# A nanobody against SirA, replacement by replacement

A tyrosine sits on a short loop amid helical phenylalanines in the sporulation inhibitor of replication protein SirA from Erysipelotrichales. This patch is the target of a 124-residue nanobody. The structures and binding effects described here may be plausible, but all are computed and none is measured.

Target sequence: MKYKIVCVKERFVEFVNMYPDFLKQVYQEQDNMYKTKQIELIFSNMVNEKEKLLHKIQSREHYSYYHGIHQLFNPITQEKMTIIMNEYDLQIEEEGNNHHIYDMISSFSKNFYMITK

Starting nanobody: QVQLQESGGGLVQAGGSLRLSCTTSGFNPYLSITSWFRQAPGEEREFVGAIVIVGFRTDYADSVKGRFTISRDNAKNTFYLQMNSLKTEDTAVYYCAKIGLITDDLRNRDDLYWGQGTQVTVSS

In silico complex, binder last:
């Protein structure tokens, strides 16, 4: 499963909940100055939550980091996870139909959303 | 200073057309997203369509795609919802909403704004 995680600022949560595809529409735009400013307006950079997530994943026995990509391997299920940490989102790939990283970061705070496809 | 006002609602027969207007003031035209929502009695407010970034792309709910069109007149600070091939199921109060920076207000403010709504009634 390939997805992104964003944190919506509190003042926009009601709007996002009423417009289910809003986040997907924002991320489908080609990169430009207006998209960058809209992202900064709507989303948190989630600095504290990224630090907590990083601390948790770095302590795992099968953690690795290469060229901006954090990787985890579950030796029991043999499932792989990759994480790229950007300023305003996380780019995640998990094997199967799983969203373990979303569950983990969402335990630290509220207003996190998954963006699929 | 900040204003959102819908207009153009009314009674129309099924198969007919109607154009709603949302006149706005006090917003930064480059950093705003304009959306249309509707609410039928006893139902939750639902998404109809939006201009996501300053006229670059529009998005529509599946139930209205191909029948409704959002457009913009920058000179009048007005957004339109053109509704064609209207069905009785389109009967609702229609709201415009805007996300954006306020150009003339330096104090803290909400960046999500709603109009008062305009009634659209589609008769069979």
């Amino acid at each position: 499963m390939k997805y992104k995680i964003v944190c919506v600022k509190e003042r926009f949560v009601e709007f996002v909940n009423m417009y289910p595809d809003f986040l997907k529409q924002v991320y489908q735009e080609q990169d430009n100055m207006y998209k960058t400013k809209q992202i900064e307006l709507i989303f948190s950079n989630m600095v504290n939550e990224k630090e907590k997530l990083l601390h948790k994943i770095q302590s795992r026995e099968h953690y690795s980091y290469y060229h901006g990509i954090h990787q985890l391997f579950n030796p029991i299920t043999q499932e792989k996870m990759t994480i790229i940490m950007n300023e305003y989102d996380l780019q995640i790939e998990e094997e199967g139909n799983n969203h373990h990283i979303y569950d983990m970061i969402s335990s630290f705070s509220k207003n996190f959303y998954m963006i699929t496809k | 200073q900040v204003q959102l006002q819908e207009s153009g609602g009314g009674l129309v027969q099924a198969g007919g057309s109607l154009r709603l207007s949302c006149t706005t003031s006090g917003f930064n035209p480059y950093l705003s997203i304009t959306s249309w929502f509707r609410q039928a009695p006893g139902e939750e407010r639902e998404f109809v369509g939006a201009i996501v970034i300053v006229g670059f792309r529009t998005d529509y709910a599946d139930s209205v795609k191909g029948r409704f069109t959002i457009s913009r007149d920058n000179a009048k600070n007005t957004f339109y919802l053109q509704m064609n091939s209207l069905k009785t199921e389109d009967t609702a109060v229609y709201y415009c909403a805007k996300i954006g920076l306020i150009t003339d207000d330096l104090r803290n403010r909400d960046d999500l704004y709603w109009g008062q709504g305009t009634q659209v009634t589609v008769s069979s």

Numbering is sequential along each chain, with no antibody scheme. The loop tyrosine is target Y19, flanked by F15, M18 and F22. Each step modifies the baseline, meaning the best design so far.

## Step 1: D59I

With D59I in CDR2, predicted binding goes down. In the baseline, binder D59 hydrogen-bonds to target Y19 and rests against Y19 and Q25, whereas the variant cannot be placed reliably. An isoleucine side chain cannot make that bond, which may explain the loss. D59 stays.

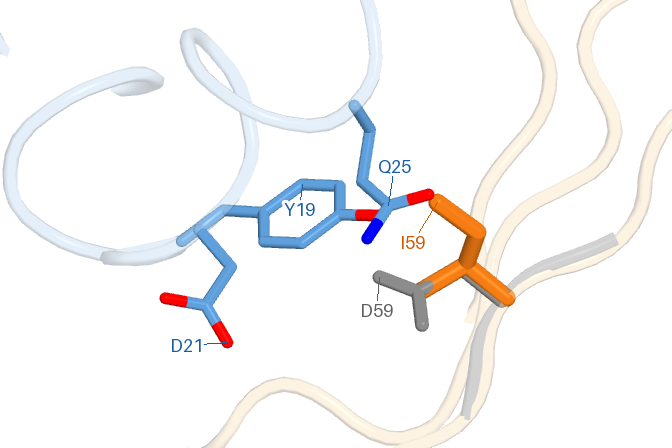
D59I laid onto the earlier pose, with the old side chain in gray, the new one in orange and target Y19, D21 and Q25 in blue. Dashes in these pictures mark polar contacts in a single prediction; the text counts only contacts that most of the models share.

## Step 2: V52Y and D59H

Evaluated together, the CDR2 replacements V52Y and D59H are predicted to bind more weakly than the baseline. Binder V52 only grazes target Y19, Q25, E29 and Q38, and the variant has no dependable bound arrangement. Histidine may disturb the bond from D59 to target Y19, or tyrosine may fit poorly. Neither is kept.

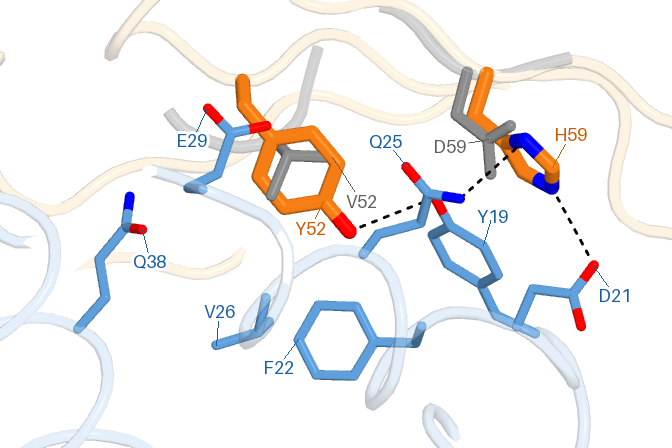
V52Y and D59H near target Y19, F22, Q25 and E29.

## Step 3: L112D

In this model, L112D in CDR3 appears to leave the nanobody far worse at binding. The leucine lies against target F15, and with aspartate no convincing complex emerges. A carboxylate is costly to strip of water and gains little from a phenyl ring, a likely reason for the drop. L112 stays.

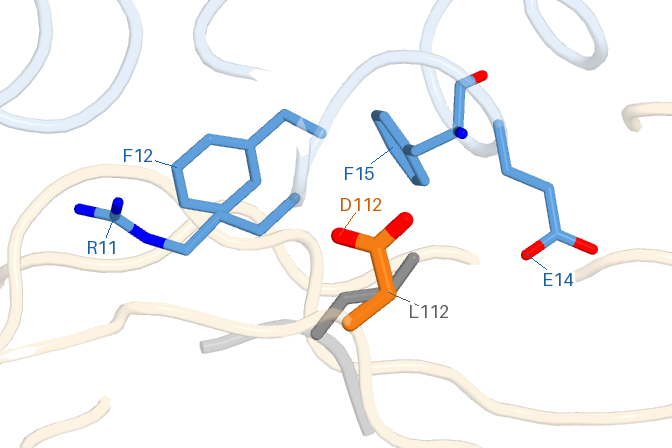
L112D laid onto the earlier pose, beside target R11, F12, E14 and F15.

## Step 4: L31E and D111L

Make L31E in CDR1 and D111L in CDR3, and computed binding falls. Binder L31 leans on target K37, while binder D111 forms a salt bridge with target R11 and touches F12. The variant's placement is uncertain. Glutamate could in principle pair with the lysine, but giving up a nonpolar contact and an existing salt bridge may cost more. Both replacements are dropped.

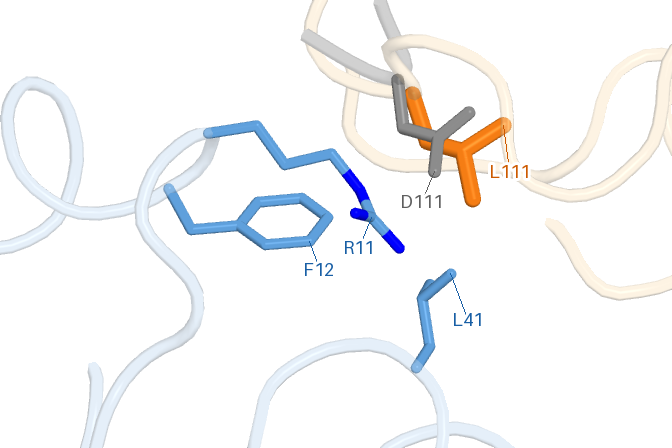
D111L with target R11, F12 and L41.

## Step 5: D110G

Evaluated alone, D110G in CDR3 is predicted to bind more strongly than the baseline. The aspartate has no persistent partner on the target, whereas the glycine makes a backbone hydrogen bond to target R11. Glycine allows backbone angles that other residues resist, so it may let the loop settle toward the arginine. G110 joins the baseline.

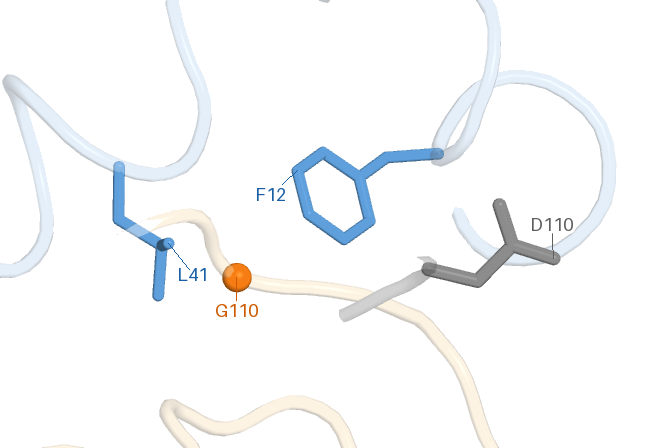
D110G near target F12 and L41, with the old binder laid onto the new pose.

## Step 6: V54W and R109Q

In this model, V54W in CDR2 and R109Q in CDR3 appear to leave binding about the same. Binder V54 touches target Y34, and tryptophan extends the contact to K35. Binder R109 lies against target R11, putting two positive charges close together, while glutamine hydrogen-bonds to it instead. Both changes look favorable, so the contacts do not explain the flat result. The baseline is unchanged.

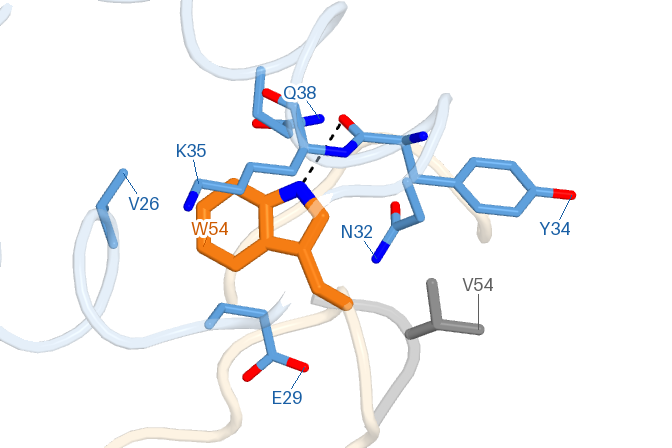
V54W near target N32, Y34 and K35, with the old binder laid onto the new pose.

## Step 7: Y30M and G110I

With Y30M in CDR1 and G110I in CDR3, predicted binding drops. Methionine keeps the tyrosine's contact with target Y34. Isoleucine retains the backbone bond to target R11 and adds contacts with F12 and L41.

Elsewhere, binder I53 parts from target E29, binder R57 loses its hydrogen bond to target Q25, and binder L101 leaves target L41. The local gain may come at the price of a shifted interface. Neither replacement is carried forward.

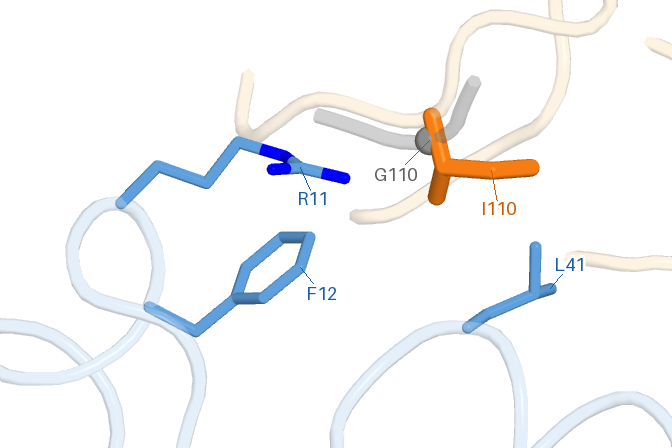
G110I beside target R11, F12 and L41.

## Step 8: Y30F and I102L

Evaluated as a pair, Y30F in CDR1 and I102L in CDR3 give stronger predicted binding than the baseline. Phenylalanine meets target Y34 as tyrosine does, suggesting that the hydroxyl is dispensable. Binder position 102 has no lasting target contact before or after. These contacts leave the gain unexplained, and both replacements enter the baseline.

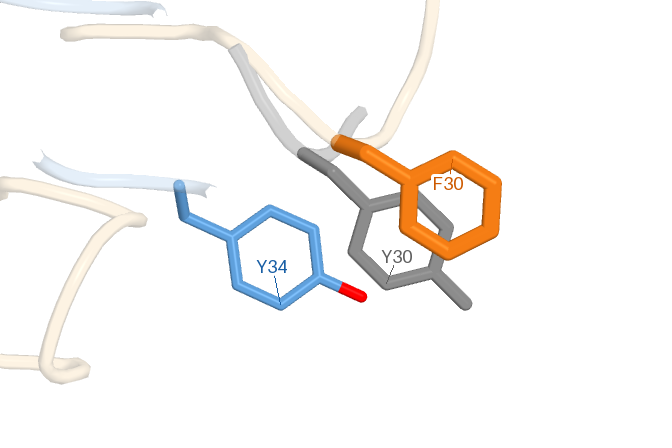
Y30F next to target Y34.

## Step 9: R57Q and R109W

In this model, R57Q in CDR2 and R109W in CDR3 appear to leave the nanobody much worse at binding. Binder R57 hydrogen-bonds to target Q25 and forms a salt bridge with E29. Binder R109 contacts target R11 and makes a backbone hydrogen bond to it, despite their like charges.

No trustworthy arrangement is found for the variant. Glutamine cannot supply the salt bridge and tryptophan may crowd the loop, but their effects cannot be separated. Both arginines stay.

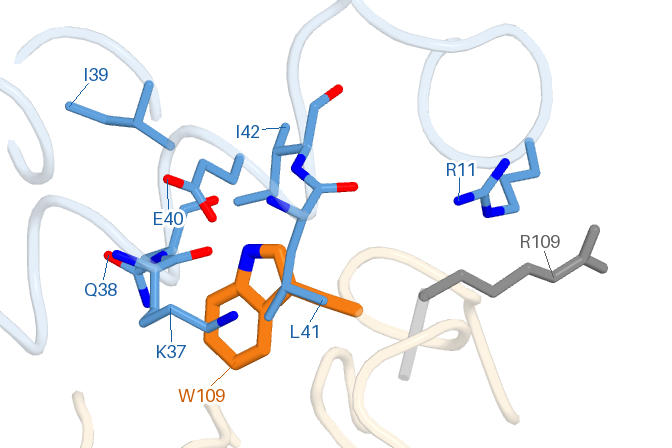
R109W laid onto the earlier pose, near target R11, E40 and L41.

## Step 10: A50W and L112Q

Make A50W in CDR2 and L112Q in CDR3, and computed binding falls sharply. Binder A50 sits against target Y19, and binder L112 against target F12 and F15. The variant's contacts are unresolved. Tryptophan may be too large for the alanine's space, while glutamine brings a polar amide to an aromatic surface. The baseline stands.

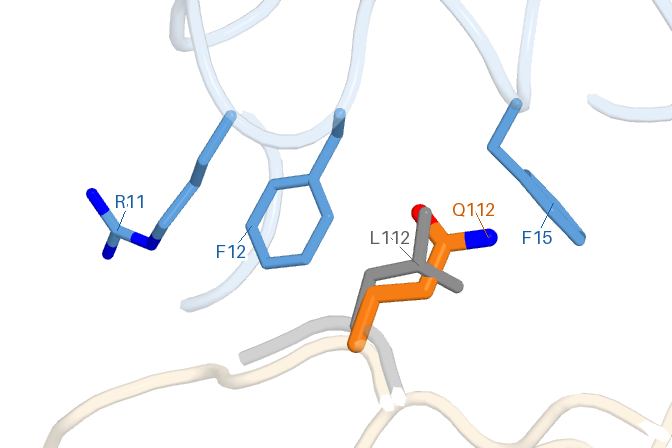
L112Q laid onto the earlier pose, with target R11, F12 and F15.

## Step 11: D111I and L112I

Evaluated together, D111I and L112I in CDR3 are predicted to bind far more weakly than the baseline. Binder D111 now only brushes target R11 and F12, while binder L112 covers target F12 and F15. The variant has no reliable placement. Isoleucine is as nonpolar as leucine but branches nearer the backbone, so shape may matter at 112, although the lost aspartate could also contribute. Neither is kept.

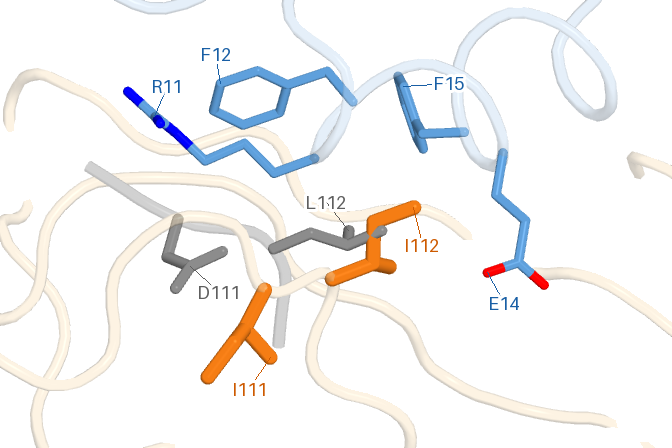
D111I and L112I beside target R11, F12, E14 and F15.

## Step 12: G55N and D59S

In this model, G55N and D59S in CDR2 appear to leave binding far worse. Asparagine gains a hydrogen bond to target E29 where glycine has no regular contact. Serine bonds to target Q25 but gives up the aspartate's bond to Y19. Binder I33 also loses target Q38, binder R45 loses target M18, and the salt bridge from binder R57 to target E29 breaks.

Isoleucine, histidine and serine at 59 all accompany losses, suggesting that aspartate suits target Y19 even with the like-charged D21 nearby. The pair is discarded.

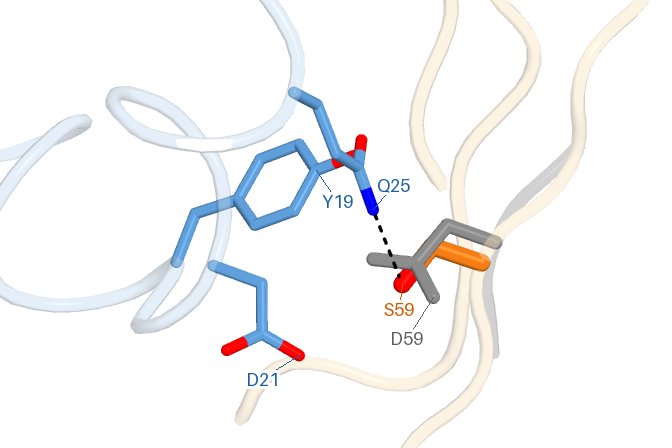
D59S with target Y19, D21 and Q25.

## Step 13: R109N and G110V

With R109N and G110V in CDR3, predicted binding goes down. Both original residues make backbone hydrogen bonds to target R11. Asparagine hardly reaches it, and valine lies against target F12 and L41 instead. Binder L112 loses target F12, and binder L31 loses target Y34. As in step 7, a branched side chain at 110 may displace useful contacts, though neither step tests it alone. R109 and G110 remain.

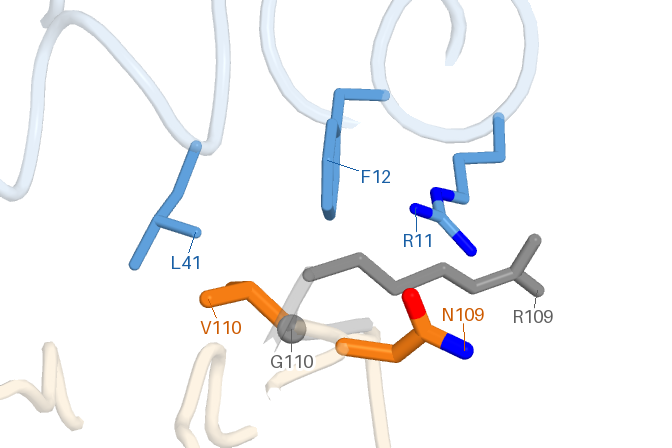
R109N and G110V near target R11, F12 and L41.

## Step 14: D111L

Evaluated by itself, D111L in CDR3 is predicted to bind more weakly than the baseline. Both side chains only skim target R11 and F12, and binder L31 loses its contact with target Y34. The local contacts explain little, but aspartate may attract the arginine even without a close salt bridge. That reading also fits steps 4 and 11. D111 stays.

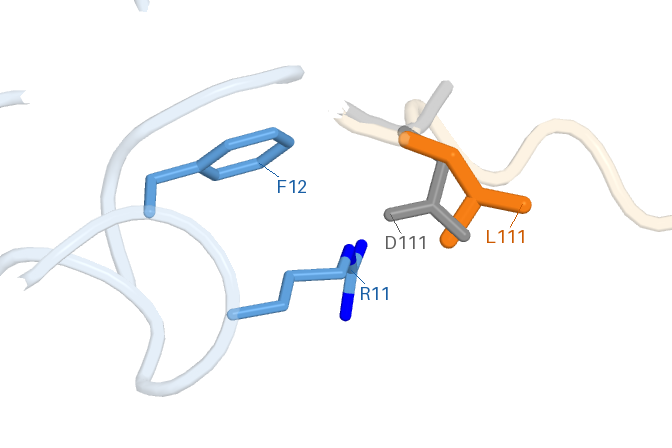
D111L beside target R11 and F12.

## Step 15: G55Q and R57K

In this model, G55Q and R57K in CDR2 appear to leave the nanobody worse at binding. Binder position 55 makes no consistent contact either way. Lysine keeps the hydrogen bond to target Q25 but loses the salt bridge with E29. Positive charge alone may be insufficient here, since arginine's longer reach and broad tip can serve both partners. Neither replacement is retained.

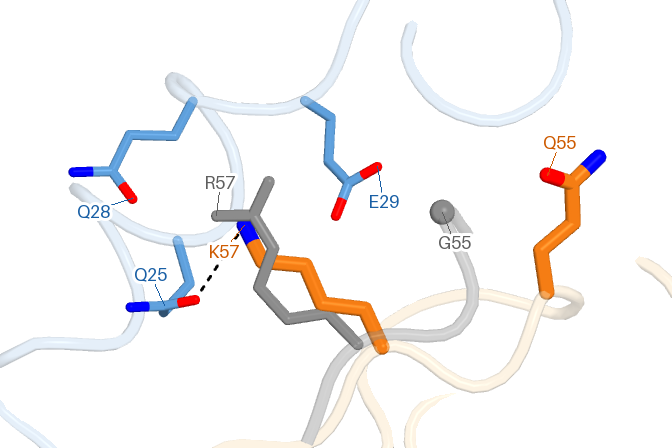
G55Q and R57K with target Q25, Q28 and E29.

## Step 16: V52F and L101Y

Make V52F in CDR2 and L101Y in CDR3, and predicted binding goes up. Valine scarcely reaches target Q38, whereas phenylalanine nestles among target Y19, F22, Q25 and E29, apparently filling spare room. Tyrosine keeps the leucine's contact with target L41, lies along K37 and hydrogen-bonds to that lysine's backbone.

Binder F37 also gains target Y19, and binder I99 gains target F22. Binder D111 recovers its salt bridge with target R11, while the charge of binder R109 is no longer close to that arginine. Both replacements are kept, and neither can take sole credit. The result hints that the loss in step 2 comes from D59H or the tyrosine hydroxyl, rather than from a ring at 52.

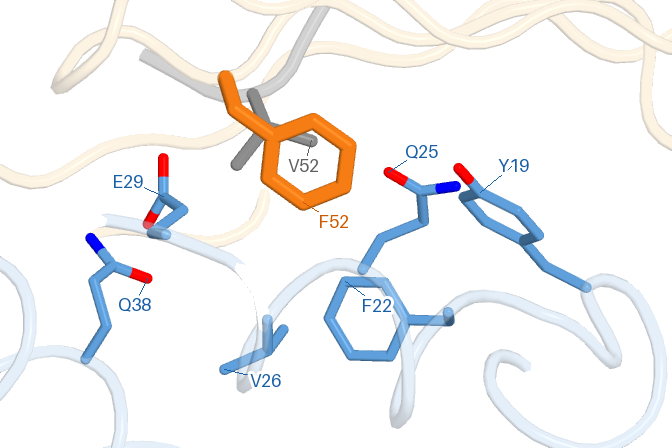
V52F among target Y19, F22, Q25 and E29.

## The resulting design

The best design carries Y30F, V52F, L101Y, I102L and D110G. It is predicted to bind far better than the starting nanobody, with moderate confidence in the modelled interface.

Final sequence: QVQLQESGGGLVQAGGSLRLSCTTSGFNPFLSITSWFRQAPGEEREFVGAIFIVGFRTDYADSVKGRFTISRDNAKNTFYLQMNSLKTEDTAVYYCAKIGYLTDDLRNRGDLYWGQGTQVTVSS

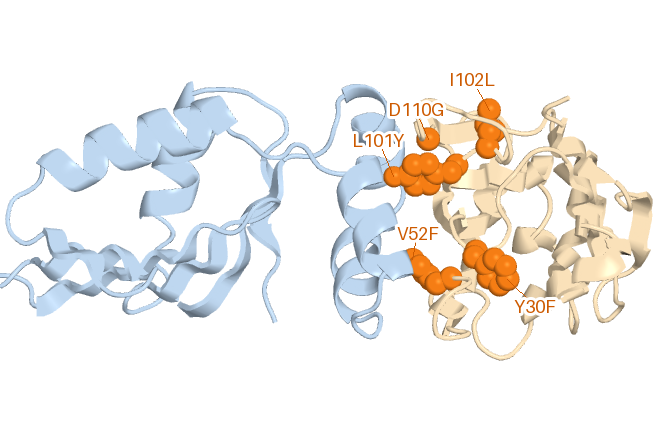
The whole final complex, with the target in pale blue, the binder in pale orange and side chains that differ from the start as orange spheres.

## What SirA wants from a binder

The predictions favor a largely nonpolar surface over target F12, F15, M18, Y19 and F22. Binder framework residues F37, F47 and W114 supply it together with I33, A50, I99 and L112. Aromatic rings at binder 30 and 52 suit target Y34 and the Y19/F22 patch, and tyrosine at 101 offers both packing and a bond to the target backbone, though each comes from a paired change.

Around that surface, the predictions favor specific polar residues on the binder: aspartate at 59 for target Y19, arginine at 57 near target Q25 and E29, and aspartate at 111 for target R11, with glycine beside it at 110.

They disfavor a negative charge at binder 112 and aliphatic replacements for the aspartates at 59 and 111. Less certainly, because the evidence comes from pairs, they disfavor bulk at 50, branched side chains at 110, and glutamine or isoleucine at 112. New contacts appear most useful when the rest of the interface stays in place.